Editing a nanobody against a salmonid rapsyn protein

The target was a rapsyn myristoylation/linker region N-terminal domain-containing protein from Salmonidae, possibly a single domain of it, with the sequence MGQDQTKQQVEKGLKLYQANQTDKALHVWTKVLEKTSDPGGKFRVLGCLITAHSEMGKYKEMLKVKQRERESPCQIH

The starting binder was a nanobody (VHH) of 121 residues: QVQLVESGGGLVQAGGSLRLSCAASGFTSGILNLYWYRQAPGKEREWVAAIYLMLESIRYADSVKGRFTISRDNAKNTVYLQMNSLKPEDTAVYYCNVLVLLDDLKAERYWGQGTQVTVSA

Co-folded model of the target and the binder:
């Protein structure tokens, strides 16, 4: 999947998300992540997937992305 | 070193306003999301507001909708929380938080040290 098609599909997912069709948006973005050869597009679509799952309260539902907490000396967990 | 520094907290009477700032430095990768959280004494930390950059959306907790506004200044890597119509229930330590997607495609979350907001009746 090339750069132009990646951009189009990411935007398709955004429209679905904004229309409250979150499951469909996730499906579109997951397919982009699997097929894209565009590193910039891959970064953008991962950002969309991580954020959408965060709104659902489930970061760990992202198959390839791991969150890490970074502590400061005074930070509360 | 990635650092987040909150400022602008203080003591204010109910009905008043405060503007919190969060200065972010040391980031070499793309920021995905910008958040404010708060923790009142004896309570668990709760989410207040978010900017989701890739989704082009801003979200608020129901308890602050219409009173609080999150914003950012790209040129300064600074996140703001404008708090209007403050209530005693808003008394808490307020934390800035960012989620960053690194070059190895791992997401990391960074917390600031917090700034105290106290709203007196």
């Amino acid at each position: 999947m090339g750069q132009d098609q990646t951009k189009q599909q990411v935007e398709k997912g955004l429209k679905l998300y904004q229309a409250n069709q979150t499951d469909k948006a996730l499906h579109v973005w997951t397919k982009v992540l699997e097929k894209t050869s565009d590193p910039g597009g891959k970064f953008r679509v991962l950002g969309c997937l991580i954020t959408a799952h965060s709104e659902m309260g489930k970061y760990k539902e992202m198959l390839k992305v791991k969150q890490r907490e970074r502590e400061s000396p005074c930070q509360i967990h | 070193q990635v650092q987040l520094v909150e400022s602008g907290g203080g003591l204010v009477q109910a009905g008043g306003s405060l503007r919190l700032s969060c200065a972010a430095s040391g980031f070499t990768s793309g920021i995905l999301n910008l958040y404010w959280y708060r923790q009142a004494p004896g309570k668990e930390r709760e989410w207040v507001a978010a900017i989701y950059l890739m989704l082009e959306s801003i979200r608020y907790a129901d308890s602050v909708k219409g009173r609080f506004t999150i914003s950012r200044d790209n040129a300064k890597n600074t996140v703001y929380l404008q708090m209007n119509s403050l209530k005693p229930e808003d008394t808490a330590v307020y934390y800035c938080n960012v989620l960053v997607l690194l070059d190895d495609l791992k997401a990391e979350r960074y917390w600031g040290q917090g700034t105290q907001v106290t709203v007196s009746a």

The site lay mainly on target helices, where Tyr17, Trp29, Phe43, Leu46, Gly47, Cys48, Ile50 and Thr51 formed a largely nonpolar surface beside the acidic Glu55. The nanobody met it with all three binding loops, CDR1 to CDR3, and CDR3 also reached target Arg68 and Arg70. Residues are numbered sequentially along each chain, not by an antibody scheme.

All structures and binding outcomes here were computed, not measured. Each mutant was made from, and compared with, the best design up to that point, called the parent sequence. Edited positions always belong to the binder.

The first mutant changed Tyr52 to Gln and Arg59 to His in CDR2, and the modelled interaction got weaker. Gln52 still lay against target Thr51 and Glu55, even adding a hydrogen bond to Glu55, but His59 lost the arginine's salt bridge to that glutamate. Either the missing ring or the missing charge could have been responsible.

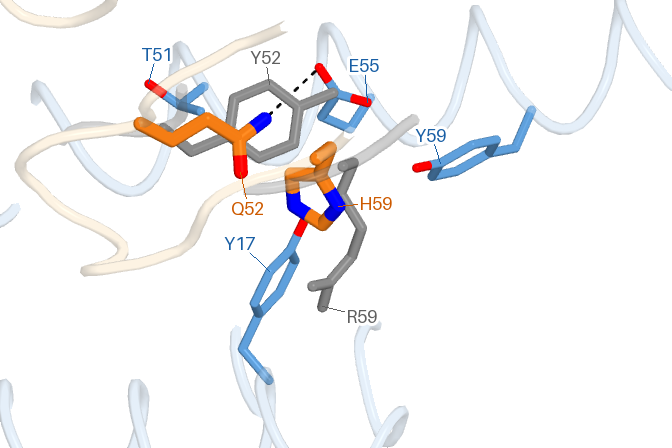
Tyr52 to Gln and Arg59 to His near target Thr51 and Glu55, with old side chains in gray, new ones in orange and target residues in blue. Each close-up shows one of several predicted models, with close polar atoms joined by dashes; the text counts only contacts that most of the models share.

Changing Tyr35 to Glu in CDR1 and Leu105 to Tyr in CDR3 strengthened the modelled interaction. Tyr35 had only grazed target Ser54, whereas Glu35 formed a salt bridge with target Lys58. Leu105 had touched only target Leu46, while the broader tyrosine also covered Lys42 and Phe43. The pose shifted too, bringing binder Trp47 against target Lys58 and pairing binder Asp62 with target Lys66. Both edits entered the parent sequence.

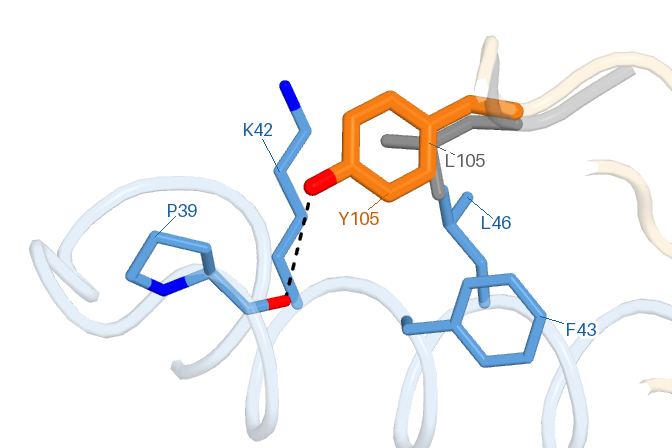
Leu105 to Tyr beside target Lys42, Phe43 and Leu46, with the old binder laid onto the new pose.

With Leu32 to Tyr in CDR1 and Asp103 to Pro in CDR3, the modelled interaction became much weaker. Leu32 had rested on target Gly47 and Ile50; the tyrosine gave up Ile50 for Phe43. Position 103 only brushed Phe43 either way. The ring may have been too bulky for the leucine's place.

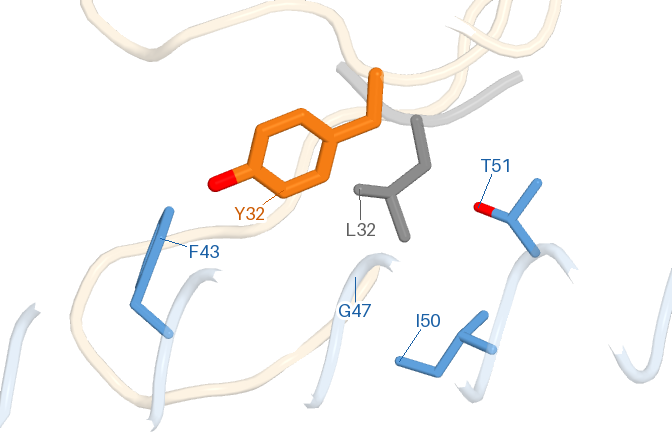
Leu32 to Tyr among target Phe43, Gly47 and Ile50.

Leu55 to Val in CDR2 and Ala107 to Val in CDR3 gave a stronger modelled interaction. Val55 kept the leucine's contacts with target Tyr17, Trp29, Thr51 and Ala52 but left Glu55, and position 107 stayed at the fringe of target Ile50. Binder Met54 gained target Thr51 and binder Glu56 hydrogen-bonded to target Gln18, although the Glu35 salt bridge disappeared. The shorter side chain may have let CDR2 settle closer. Both valines were kept.

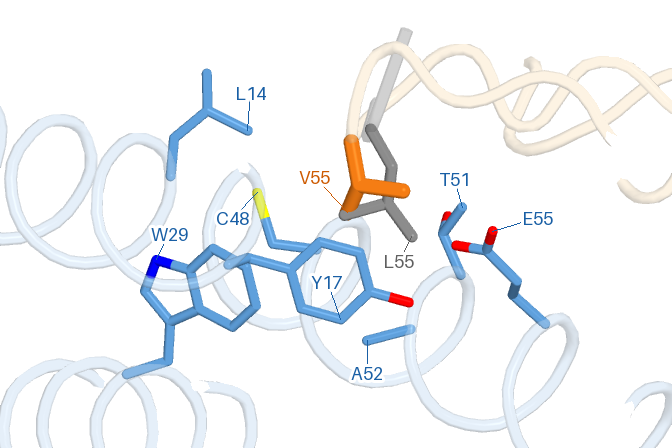
Leu55 to Val among target Tyr17, Trp29, Thr51 and Ala52.

The next mutant, Gly30 to Val in CDR1 with Tyr105 to Asn, weakened the modelled interaction sharply. Val30 made fuller contact with target Phe43 than glycine had, but Asn105 held only Leu46, releasing Lys42 and Phe43. Binder Tyr52 also lost target Ser54. A small amide was probably a poor substitute for the ring.

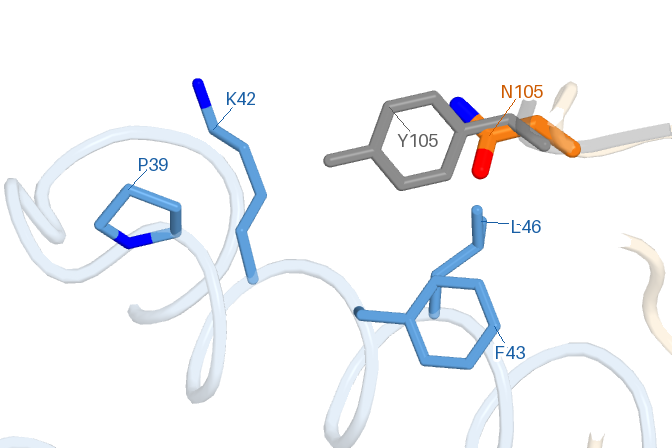
Tyr105 to Asn beside target Lys42, Phe43 and Leu46.

When Tyr52 went to Ser and CDR3's Leu101 to Glu, the modelled interaction was far weaker. Tyr52 had covered target Thr51, Ser54 and Glu55, and Leu101 had covered Phe43 and Leu46. The mutant could not be placed reliably, so its contacts were unknown. Removing a ring and putting a charge on a greasy patch could each have been costly.

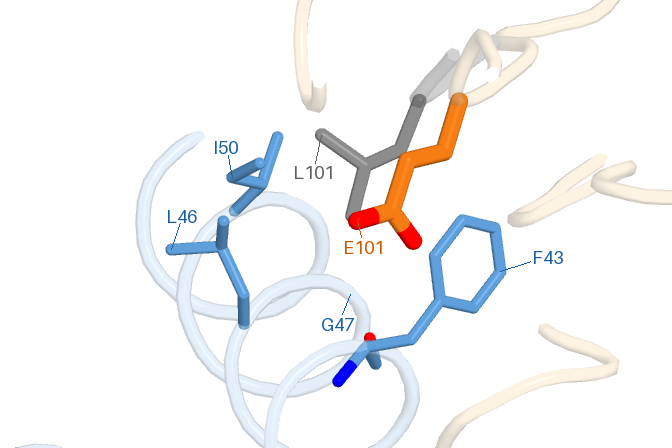
Leu101 to Glu near target Phe43, Leu46 and Ile50.

The modelled interaction grew stronger with Met54 to Phe and Ser57 to Arg, both in CDR2. Phe54 covered the same target residues as methionine, Arg44, Gly47, Cys48 and Thr51, with a flatter, stiffer side chain. Ser57 had offered one hydrogen bond to target Glu55. Arg57 made a salt bridge there, lay against Tyr17 and hydrogen-bonded to Asn20, a range suited to its length and charge. Binder Val55 also gained target Cys48 and a backbone hydrogen bond to Gln18. Both edits joined the parent sequence.

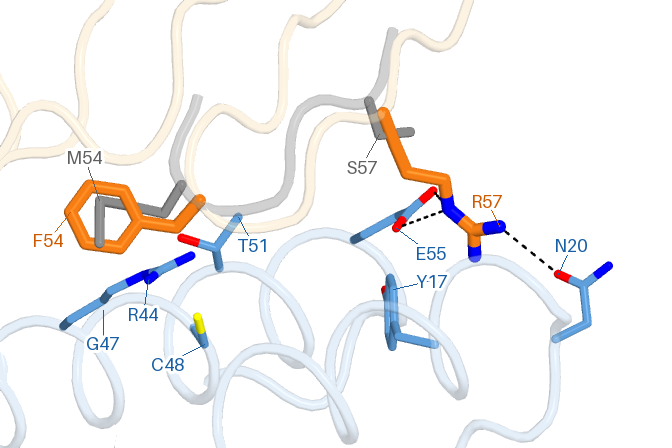
Met54 to Phe and Ser57 to Arg with target Tyr17, Asn20, Gly47, Cys48 and Glu55, the old binder laid onto the new pose.

Ser29 to Ala in CDR1, together with Tyr52 to Leu, made the modelled interaction weaker. Ala29 lost a marginal contact with target Phe43. Leu52 still touched target Thr51 and Glu55, but binder Asn33, Phe54 and Val55 lost target Ser54, Thr51 and Ala52 respectively, while Phe54 picked up Phe43. The tyrosine may have helped to seat its neighbours.

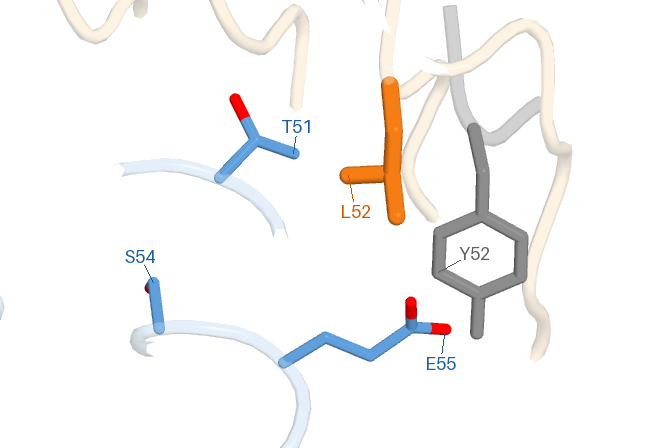
Tyr52 to Leu beside target Thr51, Ser54 and Glu55.

A mutant with Leu32 to Arg and Leu101 to Phe had a much weaker modelled interaction. Arg32 left target Gly47 and Ile50 for Phe43, while Phe101 added Gly47 to the leucine's contacts. The pose shifted, restoring the Glu35 salt bridge but parting binder Val55 from target Trp29 and Phe54 from Thr51. The larger side chains may have crowded the helix face.

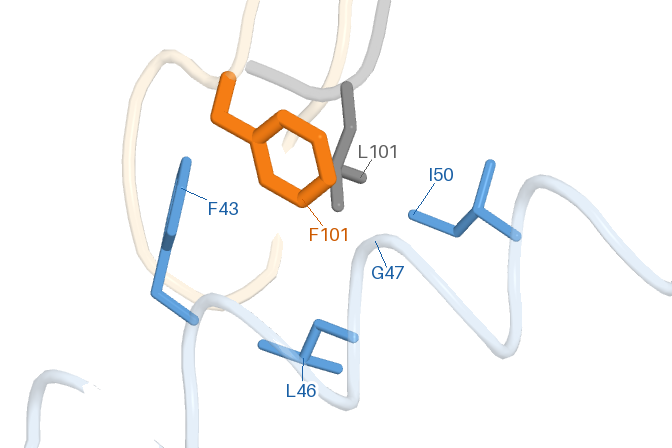
Leu101 to Phe against target Phe43, Leu46, Gly47 and Ile50.

Changing Gly30 to Glu and Tyr105 to Ser weakened the modelled interaction. Glu30 leaned on target Phe43, but Ser105 scarcely reached Leu46 and lost Lys42 and Phe43. The pose moved, and binder Val55 left target Cys48. Again, contact from position 30 apparently could not make up for the missing ring.

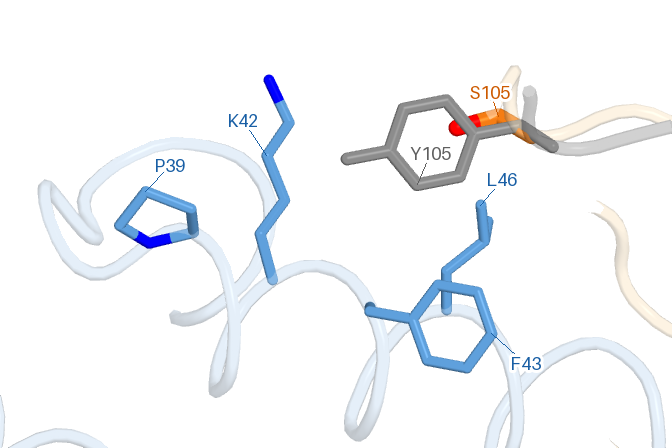
Tyr105 to Ser near target Lys42, Phe43 and Leu46.

Tyr52 to Lys with Val55 to Gln left the modelled interaction far weaker. No dependable pose emerged to compare with the old contacts, Tyr52 on target Thr51 and Glu55 and Val55 among Tyr17, Trp29, Cys48 and Ala52. A polar amide probably suited that nonpolar hollow poorly, and the parent sequence had now outperformed every mutant lacking Tyr52.

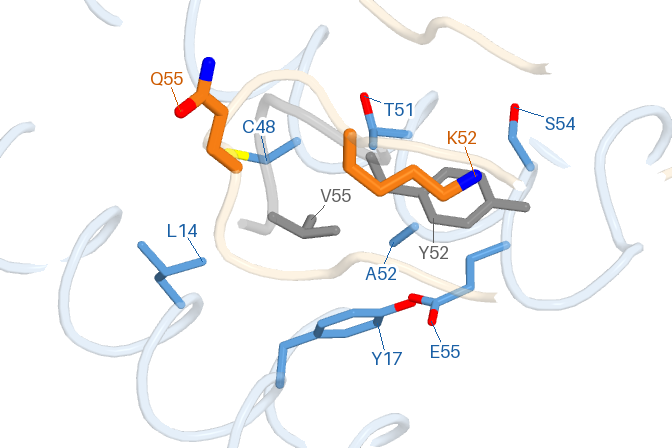
Val55 to Gln and Tyr52 to Lys near target Tyr17, Thr51 and Glu55, with the mutant laid onto the earlier pose.

After Arg57 to Tyr and, in CDR3, Leu99 to Phe, the modelled interaction weakened greatly. Tyr57 only skimmed target Gln18 and Asn20, giving up the salt bridge, the hydrogen bond and the contact with Tyr17. Phe99 lost the leucine's faint contacts with target Ile50 and Ser54. The loss of arginine's network was the likelier cause.

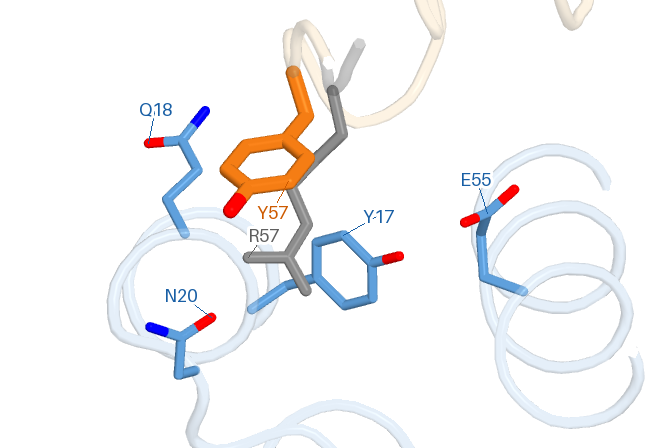
Arg57 to Tyr near target Tyr17, Asn20 and Glu55.

Leu102 to Met and Asp103 to Pro in CDR3 left the modelled interaction about the same. Both positions only brushed target Phe43, before and after. Since proline was tolerated here, Tyr32 was probably the costly edit in the earlier mutant that also carried Pro103.

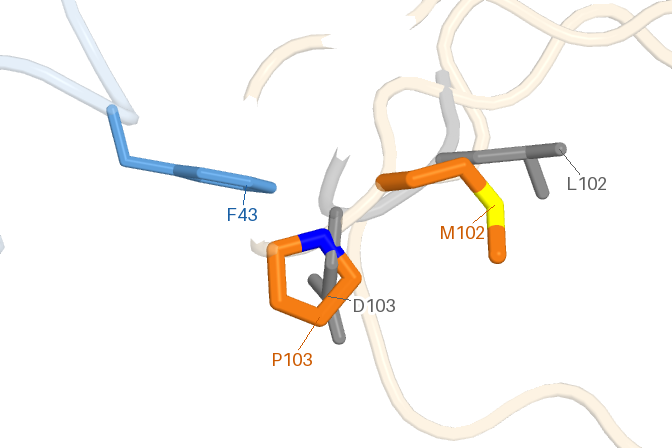
Leu102 to Met and Asp103 to Pro near target Phe43.

With Gly30 to Lys and Phe54 to Tyr, the modelled interaction hardly changed. Lys30 came to rest on target Phe43, and Tyr54 kept all the phenylalanine's contacts, suggesting that there was room for a hydroxyl.

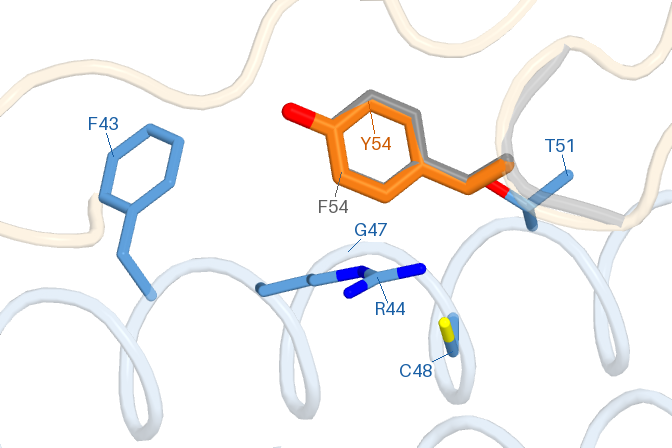
Phe54 to Tyr over target Arg44, Gly47, Cys48 and Thr51, with the old binder laid onto the new pose.

Arg59 to Ser with CDR3's Glu108 to Pro also made little difference to the modelled interaction. Ser59 replaced the salt bridge to target Glu55 with a hydrogen bond, and position 108 had no lasting contact in either form. With binder Arg57 already paired to that glutamate, a second charge seemed dispensable.

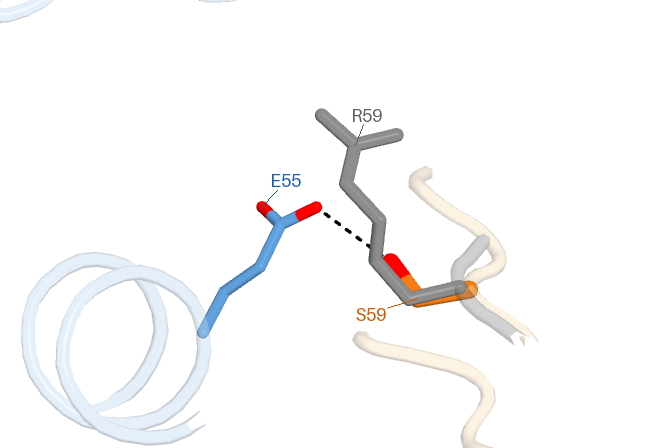
Arg59 to Ser beside target Glu55, with the old binder laid onto the new pose.

The modelled interaction got weaker with Asn33 to Thr in CDR1 and Phe54 to His. Thr33 lost the hydrogen bond to target Ser54, the smaller, more polar His54 no longer reached target Arg44, and binder Val55 slipped off target Cys48. Either edit could have accounted for the decline.

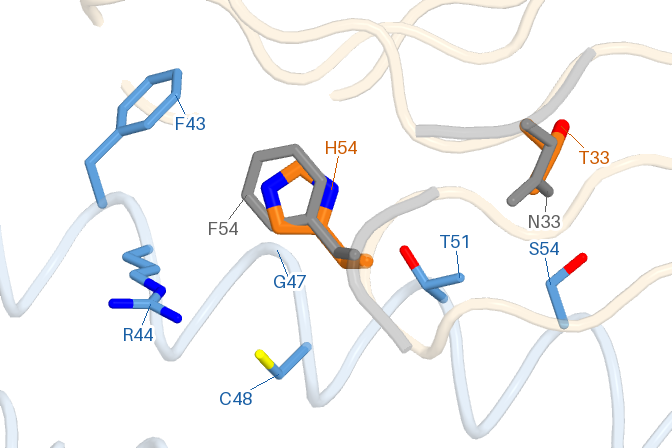
Phe54 to His and Asn33 to Thr near target Arg44, Cys48, Thr51 and Ser54.

Reverting Val55 to Leu and Val107 to Ala produced a weaker modelled interaction. Leu55 lost target Cys48 and binder Phe54 lost target Thr51, while position 107 remained marginal. The Glu35 salt bridge returned without making up the difference, consistent with close CDR2 packing mattering more.

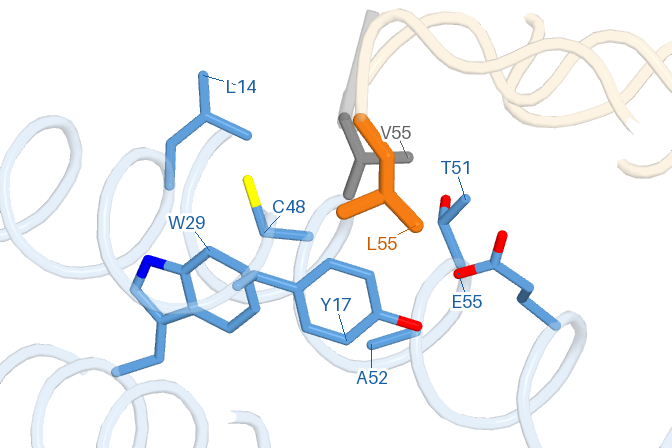
Val55 to Leu among target Tyr17, Trp29, Cys48 and Ala52.

Asp103 to Ser and Val107 to Thr had no clear effect on the modelled interaction. Ser103 stayed at the edge of target Phe43, and Thr107, similar to valine in shape, made somewhat fuller contact with target Ile50.

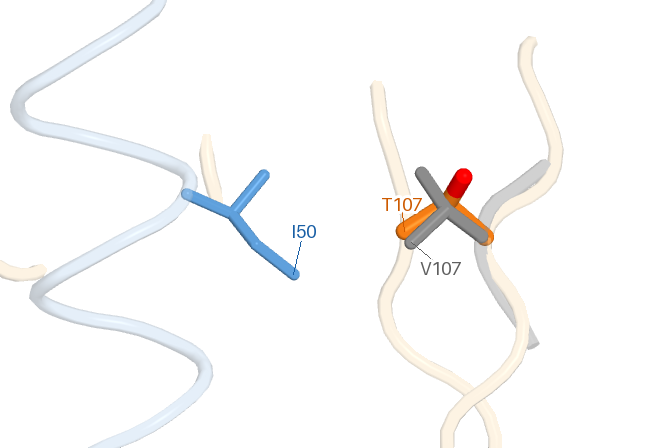
Val107 to Thr beside target Ile50, with the old binder laid onto the new pose.

For Asp103 to Arg with Glu108 to Gln, the modelled interaction was essentially unchanged. Position 103 still only grazed target Phe43 and position 108 made no steady contact, which probably explained why their charges mattered so little.

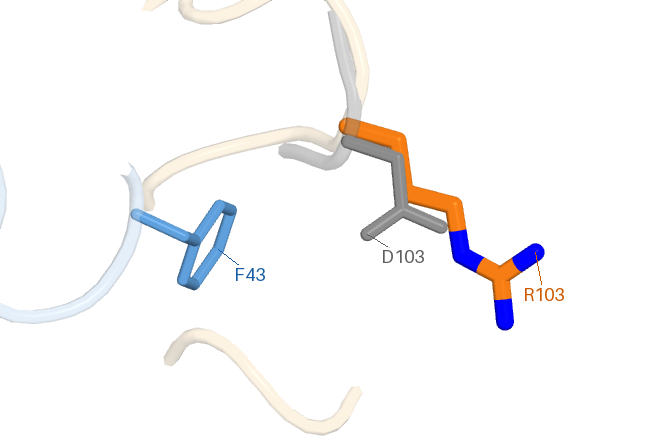
Asp103 to Arg near target Phe43.

The best design overall was therefore the parent sequence carrying Glu35, Phe54, Val55, Arg57, Tyr105 and Val107. Its predicted binding was far stronger than the starting nanobody's, and its interface was modelled with confidence. Its sequence was QVQLVESGGGLVQAGGSLRLSCAASGFTSGILNLEWYRQAPGKEREWVAAIYLFVERIRYADSVKGRFTISRDNAKNTVYLQMNSLKPEDTAVYYCNVLVLLDDYKVERYWGQGTQVTVSA

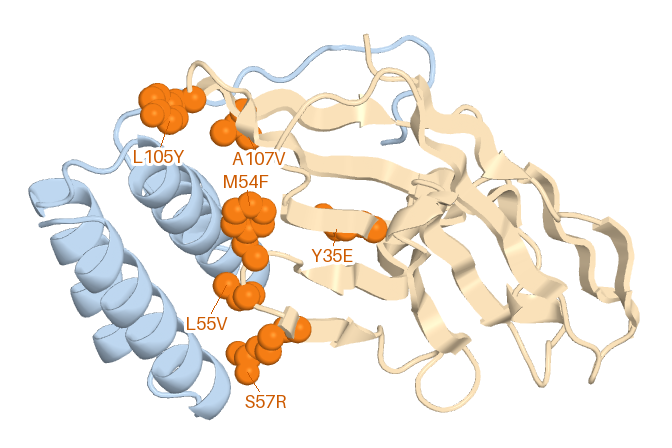
The final complex, with the target in pale blue, the binder in pale orange and side chains that differ from the start as orange spheres.

Because the edits came in pairs, preferences at single positions remained inferences. In CDR2, the predictions favored tyrosine at 52 against target Thr51 and Glu55, phenylalanine or tyrosine at 54 over Gly47 and Cys48, a compact valine at 55 beside Tyr17 and Trp29, and arginine at 57 to reach Tyr17, Asn20 and Glu55. Elsewhere they favored leucines at 32 and 101 on the nonpolar face formed by target Phe43, Leu46, Gly47 and Ile50, asparagine at 33 for target Ser54, and tyrosine at 105 across Lys42, Phe43 and Leu46. Positions 59, 102, 103 and 108 tolerated change. The predictions argued against bulk or charge at 32 and 101, polar side chains at 55, small polar ones at 105, and replacing Tyr52 or Arg57.